Mutations in a nanobody modelled against a DUF370 domain-containing protein

The target was a DUF370 domain-containing protein from Tissierellia, possibly represented here by a single domain.

Target sequence: MLIHIGDNISIEEKDIIVILNKKTVDESKINSAYIDYLIKNNYLVNNVDEINTYIISKTRNTKSKNKNKKKDLIKLYVSNISSNSLLKRSKGLDRREKYGQ

The binder was a 122-residue nanobody (VHH), numbered sequentially rather than by an antibody scheme.

Starting sequence: QVQLQESGGGLVQAGGSLRLSCAVSGSGSKSRNVGWYRQAPGKQREFVASINKDDPYYYRDSVKGRFTISRDNAKNTVYLQMNSLKPEDTAVYYCNAVKSKNGTRRRLRQYWGQGTQVTVSS

In silico complex, binder last:
């Protein structure tokens, strides 16, 4: 099942490790340090003008030229969509809206 | 300041190929996260592909297998090779760079080029 996070970016729900809203990250030393670590180490995929949500995913790195990187690949996405809206999508609550054409 | 300049757009028949270039200039630091977005008239902007350092990092599903993102670090240029083009690929293509001045989310900035038109005729 695909979750859309803006700019028509799709993430497979099974690949999502965690969804964190901006306020929670800003108010937590542990979460903010981890997000900053991901940015500093070049795990960020995209950017938006106003970040409301951080999405951390893990996918298998089978397409890398470096075969030592066949382990899981951590990715950080950012979205201007609220974490509550994204959490509803990750739980499949929006499934009927996808098929209700 | 980081500056981005796209080139390589044009008119091409369906099934054809184009290579877009995004030249990155400005400050002395190389932006490691560069991506391509596109926007067709009357449609929302969409993320197409991104590269992190030298590794492709994202492709939207509709372009996988047809588009390839790559980088030439000596020229500070990111390329989008577009093969098997379809009329629905018609859009203005923008490159985008993301940079944090101090490696934190609070100094995270993004930079956009002015765009290059790609038109795919049927």
């Amino acid at each position: 099942m695909l979750i859309h996070i803006g700019d028509n970016i799709s993430i497979e729900e099974k690949d999502i490790i965690v969804i964190l809203n901006k306020k929670t990250v800003d108010e937590s030393k542990i979460n903010s340090a981890y997000i900053d670590y991901l940015i500093k180490n070049n795990y960020l995929v995209n950017n938006v003008d106003e970040i409301n949500t951080y999405i951390i995913s893990k996918t298998r790195n089978t397409k890398s030229k470096n075969k030592n990187k066949k382990k899981d690949l951590i990715k950080l996405y950012v979205s201007n969509i609220s974490s509550n809206s994204l959490l509803k999508r990750s739980k499949g609550l929006d499934r009927r809206e996808k098929y209700g054409q | 300041q980081v500056q981005l300049q796209e080139s390589g757009g044009g008119l091409v028949q369906a099934g054809g190929s184009l290579r877009l270039s995004c030249a990155v200039s400005g400050s002395g630091s190389k932006s490691r996260n560069v991506g391509w977005y596109r926007q067709a008239p009357g449609k929302q902007r969409e993320f197409v592909a991104s590269i992190n350092k030298d590794d492709p990092y994202y492709y939207r599903d509709s372009v996988k297998g047809r588009f390839t993102i790559s980088r030439d670090n000596a020229k500070n240029t990111v390329y989008l090779q577009m093969n098997s083009l379809k009329p629905e690929d018609t859009a203005v293509y923008y490159c985008n760079a993301v940079k944090s001045k101090n490696g934190t989310r609070r100094r995270l900035r993004q930079y956009w080029g002015q765009g290059t038109q790609v038109t795919v005729s049927s």

The site centred on the target loop from Asn42 to Ile51, flanked by a helical surface carrying Asp26, Asp36 and Ile39 and by strand residues including Ile9 and Lys75. All structures and outcomes described here were computed, and none came from an assay. Each candidate was made from, and compared with, the current lead, initially the starting design.

(1) Two CDR2 mutations were combined, Asn52 to Leu and Tyr57 to Arg. Asn52 had hydrogen-bonded to the backbone of target Asn42, while Tyr57 had bonded to target Tyr43, Ile74 and Lys75 and lain against Val45 and Leu73. Predicted binding was greatly reduced. No reliable complex emerged. Leucine cannot make the side-chain bond, and arginine may have been unwelcome near target Lys75, but the effects were not separated.

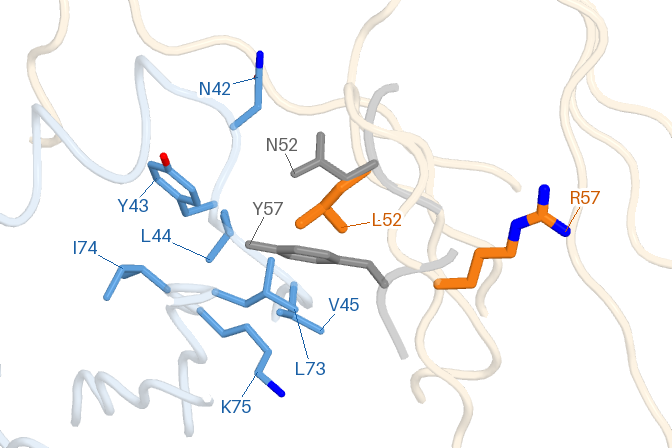
Asn52 to Leu and Tyr57 to Arg near target Asn42, Tyr43 and Lys75, with old side chains gray, new ones orange and target residues blue. Throughout, dashed lines are the polar contacts of just the one model drawn; only those that persist from model to model count as bonds in the text.

(2) Tyr58 to Arg replaced a CDR2 ring that had rested on target Ile9 and Val45. The candidate was far inferior by the score. Its position on the target was uncertain, but a charged group was probably a poor partner for these hydrophobic residues.

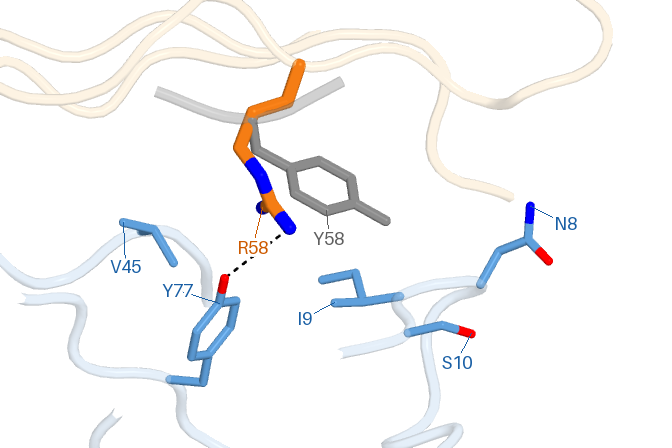
Tyr58 to Arg beside target Ile9, Val45 and Tyr77.

(3) Tyr57 to Gly removed the side chain that had reached along target Tyr43, Val45, Leu73 and Lys75. This was predicted to weaken binding. The complex could not be modelled with confidence; lost ring contacts and a more flexible CDR2 were both plausible causes.

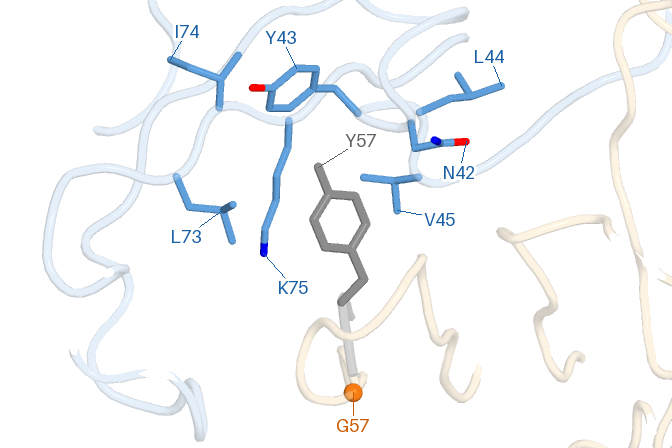
Tyr57 to Gly, laid onto the earlier pose, near target Tyr43, Val45 and Lys75.

(4) In CDR3, Ser100 to Tyr was paired with Leu108 to Phe. Ser100 had only grazed target Ile39, whereas Leu108 had sat against target Ile39, Leu44 and Asn47. Predicted affinity rose, and the candidate became the current lead. In a shifted pose, Tyr100 lay along target Asp36, Ile39 and Lys40, and Phe108 kept the leucine's partners while adding Ile51. The rings probably covered this largely hydrophobic surface more fully, although neither could be credited alone.

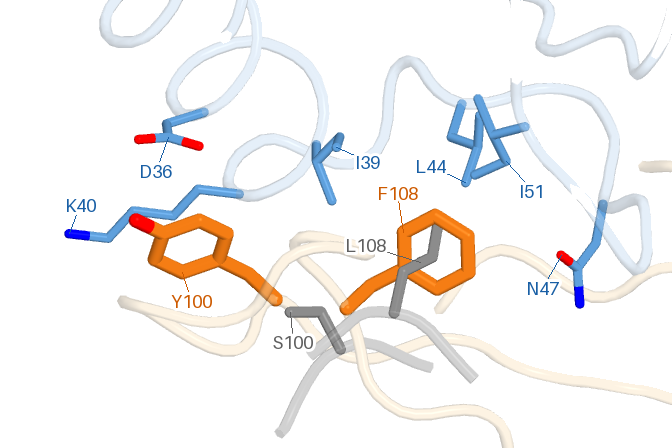
Ser100 to Tyr and Leu108 to Phe among target Ile39, Lys40, Leu44 and Ile51.

(5) Phe108 to Val shrank the CDR3 residue that contacted target Ile39, Leu44, Asn47 and Ile51. Predicted affinity fell sharply. No dependable pose was found. Valine is hydrophobic too, but was probably too short to span a patch that leucine and phenylalanine had both reached.

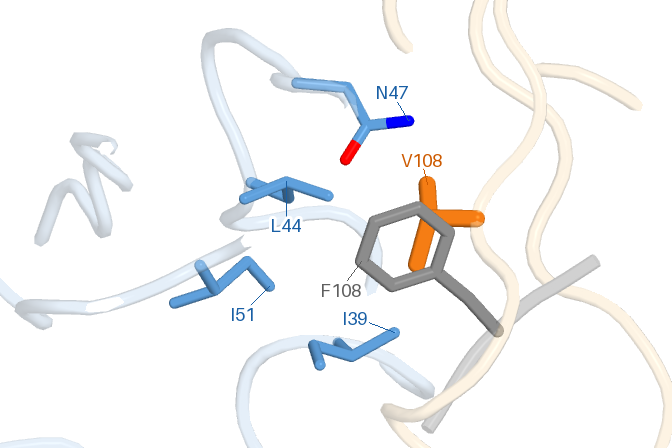
Phe108 to Val facing target Ile39, Leu44, Asn47 and Ile51.

(6) Arg107 to Asn altered a CDR3 residue that, in the current lead, formed salt bridges with target Asp26 and Asp36, hydrogen-bonded to Ser32 and Tyr54, and touched Ile39. The mutation was predicted to weaken binding severely. The binder could not be placed reliably, presumably because asparagine lacked the length and charge to link the aspartates.

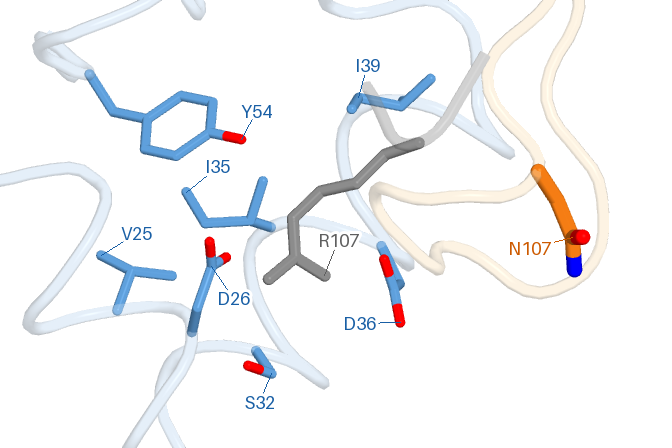
Arg107 to Asn, laid onto the earlier pose, near target Asp26, Ser32, Asp36 and Tyr54.

(7) Asn102 to Lys changed a CDR3 position with no lasting target contact. The candidate was superior by the score and became the current lead. Lys102 also stayed clear of the target, but binder Tyr100 gained a hydrogen bond to target Asp36, and binder Arg107 one to the backbone of target Ser32. Any benefit was probably indirect, perhaps through loop shape or overall charge.

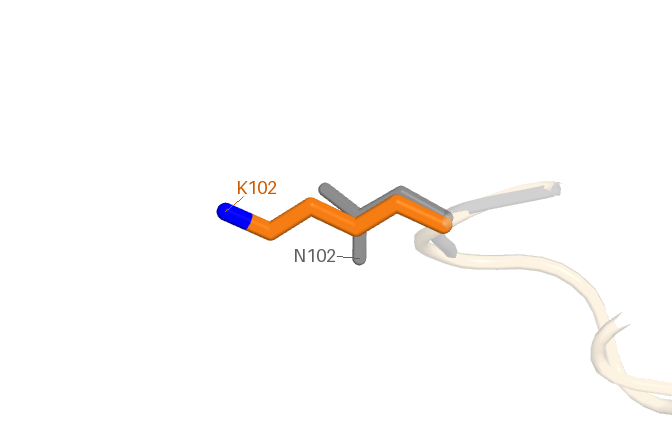
Asn102 to Lys, with no target residue close enough to be drawn.

(8) Arg105 to Asp reversed the charge of a CDR3 residue whose backbone was hydrogen-bonded to target Lys22. Predicted binding was essentially unchanged, and the mutation was not kept. Asp105 preserved that bond and added a salt bridge to Lys22, but also approached the like charge of target Asp26. Attraction and repulsion may have cancelled.

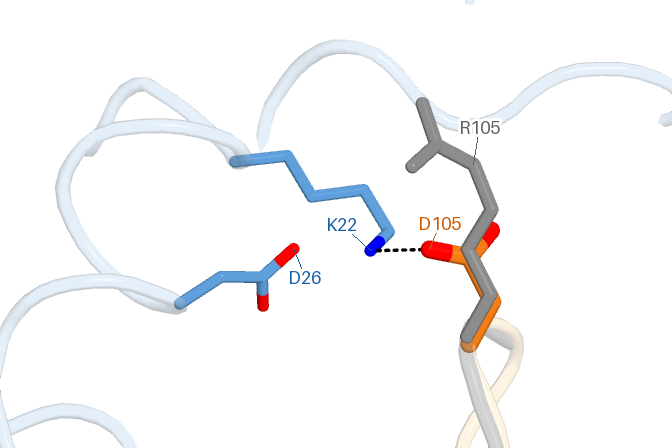
Arg105 to Asp near target Lys22 and Asp26.

(9) Asn33 to Leu, in CDR1, replaced an amide that had hydrogen-bonded to the backbone of target Asn42 and Leu44. Predicted binding was much reduced. Leu33 instead touched target Leu44 and Val45. This hydrophobic contact apparently did not compensate for depriving backbone groups of their polar partner.

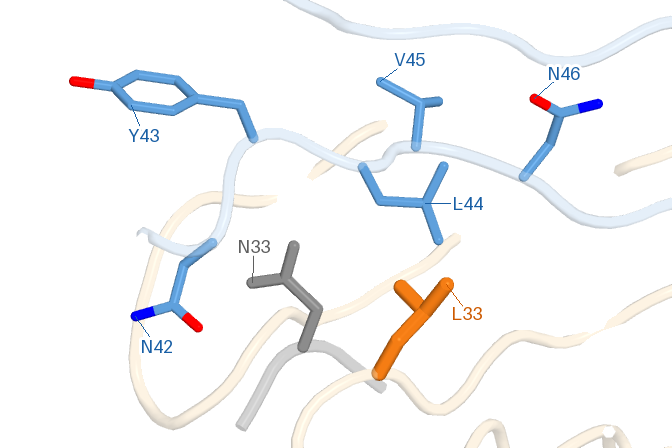
Asn33 to Leu beside target Asn42, Leu44 and Val45.

(10) Asn52 to Thr in CDR2 accompanied Val98 to Leu in CDR3. Asn52 had bonded to the backbone of target Asn42, and Val98 had barely reached target Leu44 and Asn47. Predicted binding was improved, and both mutations entered the current lead. Thr52 gave up the bond and settled against target Val45, while the longer Leu98 made firmer contact with Leu44 and Asn47. Closer nonpolar fit may have outweighed the hydrogen bonds lost here and at binder Asn33, Tyr100 and Arg107; the individual contributions remained unknown.

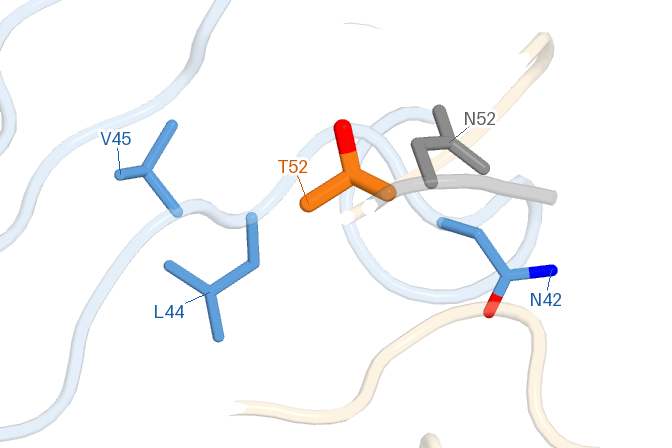
Asn52 to Thr near target Asn42, Leu44 and Val45.

(11) Arg32 to Ser and Asn33 to Leu were made together in CDR1. Arg32 had leaned on target Asn42, and Asn33 had bonded to the backbone of target Leu44. The candidate was inferior by the score. Ser32 made no steady contact, Leu33 met target Leu44 and Val45, and binder Lys53 lost its hold on the Asn42 backbone and Tyr43. The binder's grip on this end of the loop seemed to have loosened.

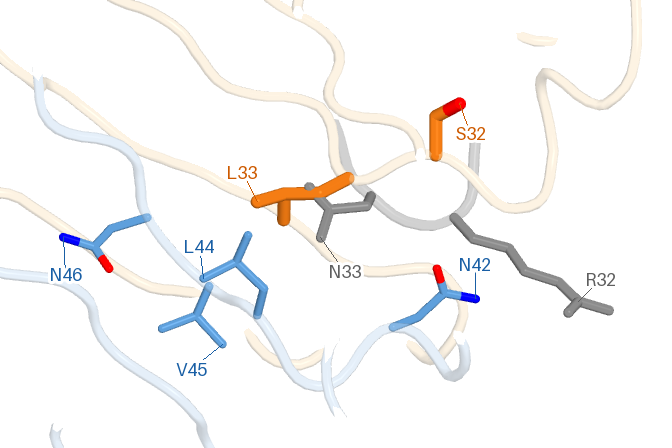
Arg32 to Ser and Asn33 to Leu near target Asn42, Leu44 and Val45.

(12) Ser29 to Phe placed a ring at a CDR1 position that had made no stable contact. The score stayed about level, so the current lead was retained. Phe29 did not engage the target either, suggesting that the added bulk had nothing to cover.

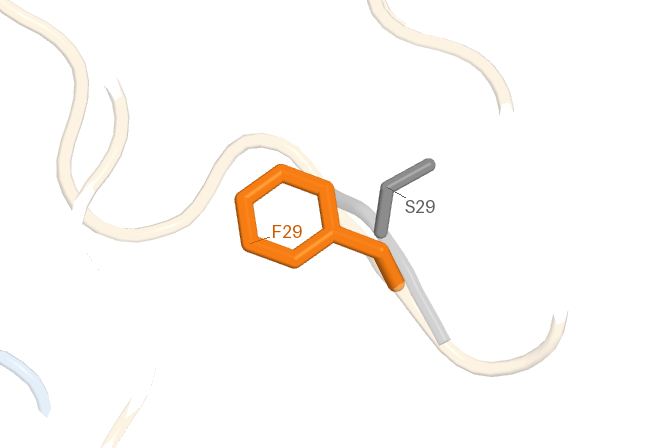
Ser29 to Phe, with no target residue near enough to be shown.

(13) Asn33 to Leu was tested alone in the lead from candidate 10, where the asparagine bonded to the backbone of target Leu44. Predicted affinity fell steeply. Leu33 again touched target Leu44 and Val45, and the same Lys53 contacts disappeared, so their loss did not require Ser32. The missing amide bond was the likely cause, although the contacts did not explain why candidate 11 had suffered less.

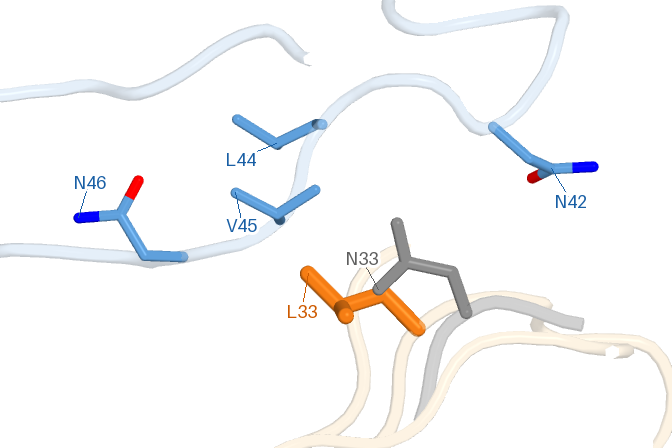
Asn33 to Leu against target Leu44 and Val45.

(14) Arg106 to Leu was combined with Gln110 to Asn in CDR3. Both original residues had hydrogen-bonded to target Asn47; Arg106 had also bonded to the backbone of target Val48 and Asp49 and touched Ile51. The pair was predicted to weaken binding. Asn110 kept its bond, whereas Leu106 retained only the Ile51 contact. Loss of the arginine's hydrogen bonds was therefore the likelier, though unproven, explanation.

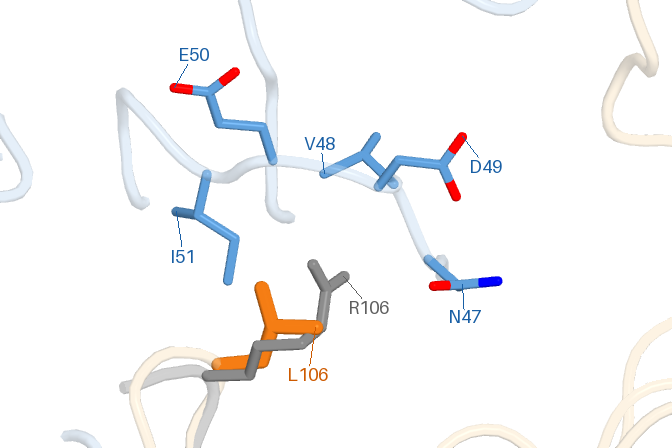
Arg106 to Leu beside target Asn47, Val48, Asp49 and Ile51.

(15) Asn33 to Leu and Gln110 to Asn replaced residues bonded, respectively, to the backbone of target Leu44 and to target Asn47. By the score, this candidate was markedly inferior. The pose shifted, with Leu33 against target Leu44, Val45 and Asn46, and binder Lys53 detached from target Asn42 and Tyr43. Asn110 held Asn47 and added a bond to the Val48 backbone. Leu33 alone had been similarly costly, so it probably accounted for the decline.

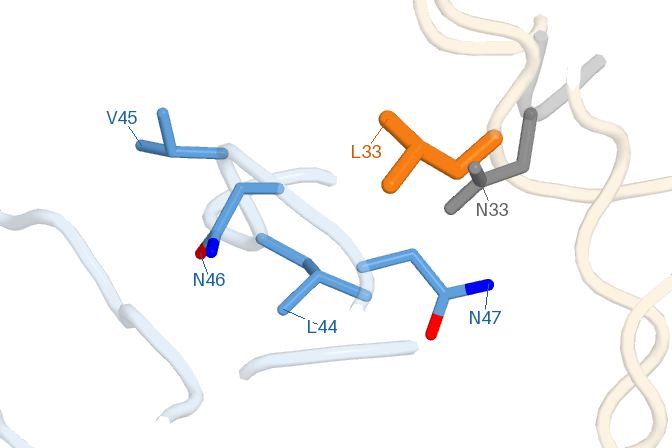
Asn33 to Leu near target Leu44, Val45 and Asn46, with the old binder laid onto the new pose.

(16) Tyr100 to Trp and Arg107 to Gln were introduced in CDR3. Tyr100 had covered target Asp36, Ile39 and Lys40, and Arg107 had bridged target Asp26 and Asp36. Predicted binding was sharply reduced. Modelling gave no trustworthy complex. As in candidate 6, a neutral amide could not supply the salt bridges, which may have been reason enough; the effect of tryptophan was unresolved.

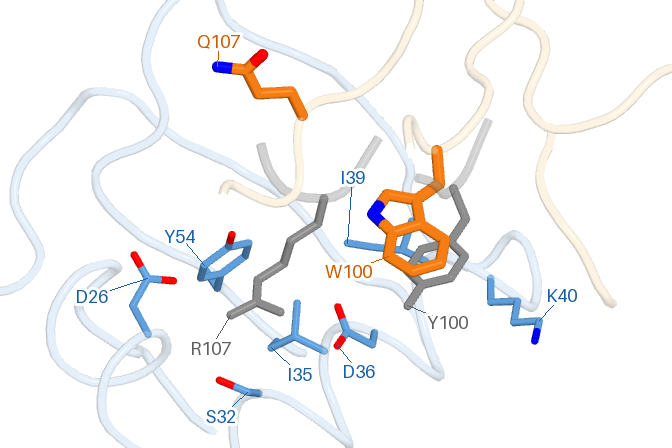
Tyr100 to Trp and Arg107 to Gln near target Asp26, Asp36, Ile39 and Lys40.

(17) Arg105 to Tyr and Arg106 to Val changed adjacent CDR3 residues. The former had met target Lys22 through its backbone, and the latter had bonded to target Asn47, Val48 and Asp49. Predicted affinity fell. Tyr105 preserved the backbone bond, but Val106 had no steady partner. Because position 105 had tolerated aspartate, the loss of Arg106 was the more probable cause.

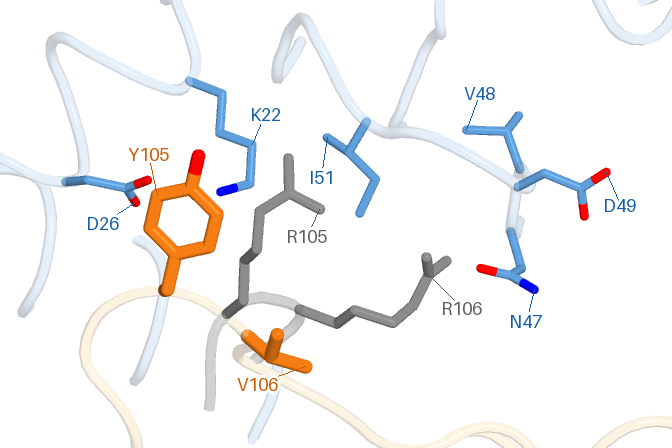
Arg105 to Tyr and Arg106 to Val near target Lys22, Asn47, Asp49 and Ile51.

(18) Asn33 to Tyr in CDR1 was paired with Arg107 to Thr in CDR3. Asn33 had bonded to the backbone of target Leu44, and Arg107 had engaged target Asp26, Ser32, Asp36 and Tyr54. The combination was predicted to weaken binding greatly. No pose was well supported. Tyrosine may have been too bulky beside the loop, and threonine was short and uncharged, so either could have been responsible.

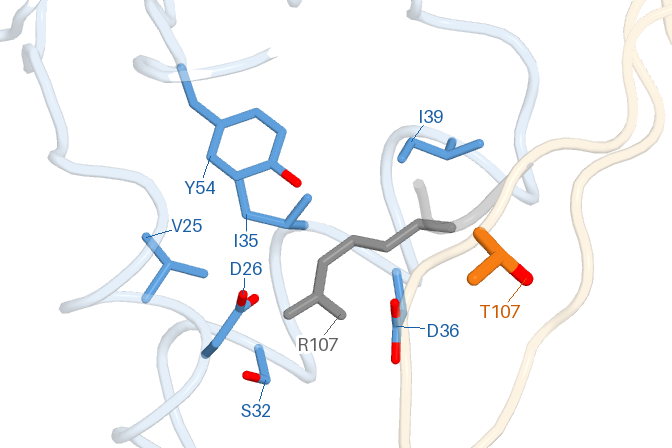
Arg107 to Thr, laid onto the earlier pose, near target Asp26, Ser32, Asp36 and Tyr54.

The best design overall was candidate 10, carrying Asn52 to Thr, Val98 to Leu, Ser100 to Tyr, Asn102 to Lys and Leu108 to Phe. It was far superior to the starting design by the score, and its interface was predicted with moderate confidence.

Final sequence: QVQLQESGGGLVQAGGSLRLSCAVSGSGSKSRNVGWYRQAPGKQREFVASITKDDPYYYRDSVKGRFTISRDNAKNTVYLQMNSLKPEDTAVYYCNALKYKKGTRRRFRQYWGQGTQVTVSS

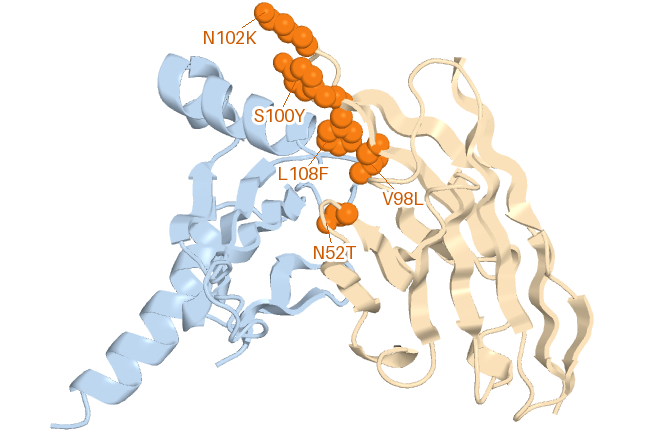
The final complex, with the target pale blue, the binder pale orange and side chains differing from the start as orange spheres.

The predictions favored a binder that combined hydrophobic coverage with specific polar anchors. The surface around target Ile39, Leu44 and Ile51 suited a large nonpolar side chain at binder position 108, with phenylalanine in the best design. Tyr100 and Leu98 extended that coverage and Thr52 met target Val45, although each arrived with another mutation. Tyr58, resting on Val45, was preferred to arginine. Tyrosine was also favored at position 57 in the starting pose, though it was not a steady contact in the final one.

The favored polar anchors were Arg107, spanning target Asp26 and Asp36, Asn33, bonding to the backbone of target Leu44, and probably Arg106, bonding along target Asn47 to Asp49. Lys102 was favored without touching the target, while positions 29 and 105 tolerated the single mutations tested. The predictions argued against shrinking position 108, neutralizing position 107, and trading hydrogen bonds to the target loop's backbone at positions 33 and 106 for hydrophobic contact.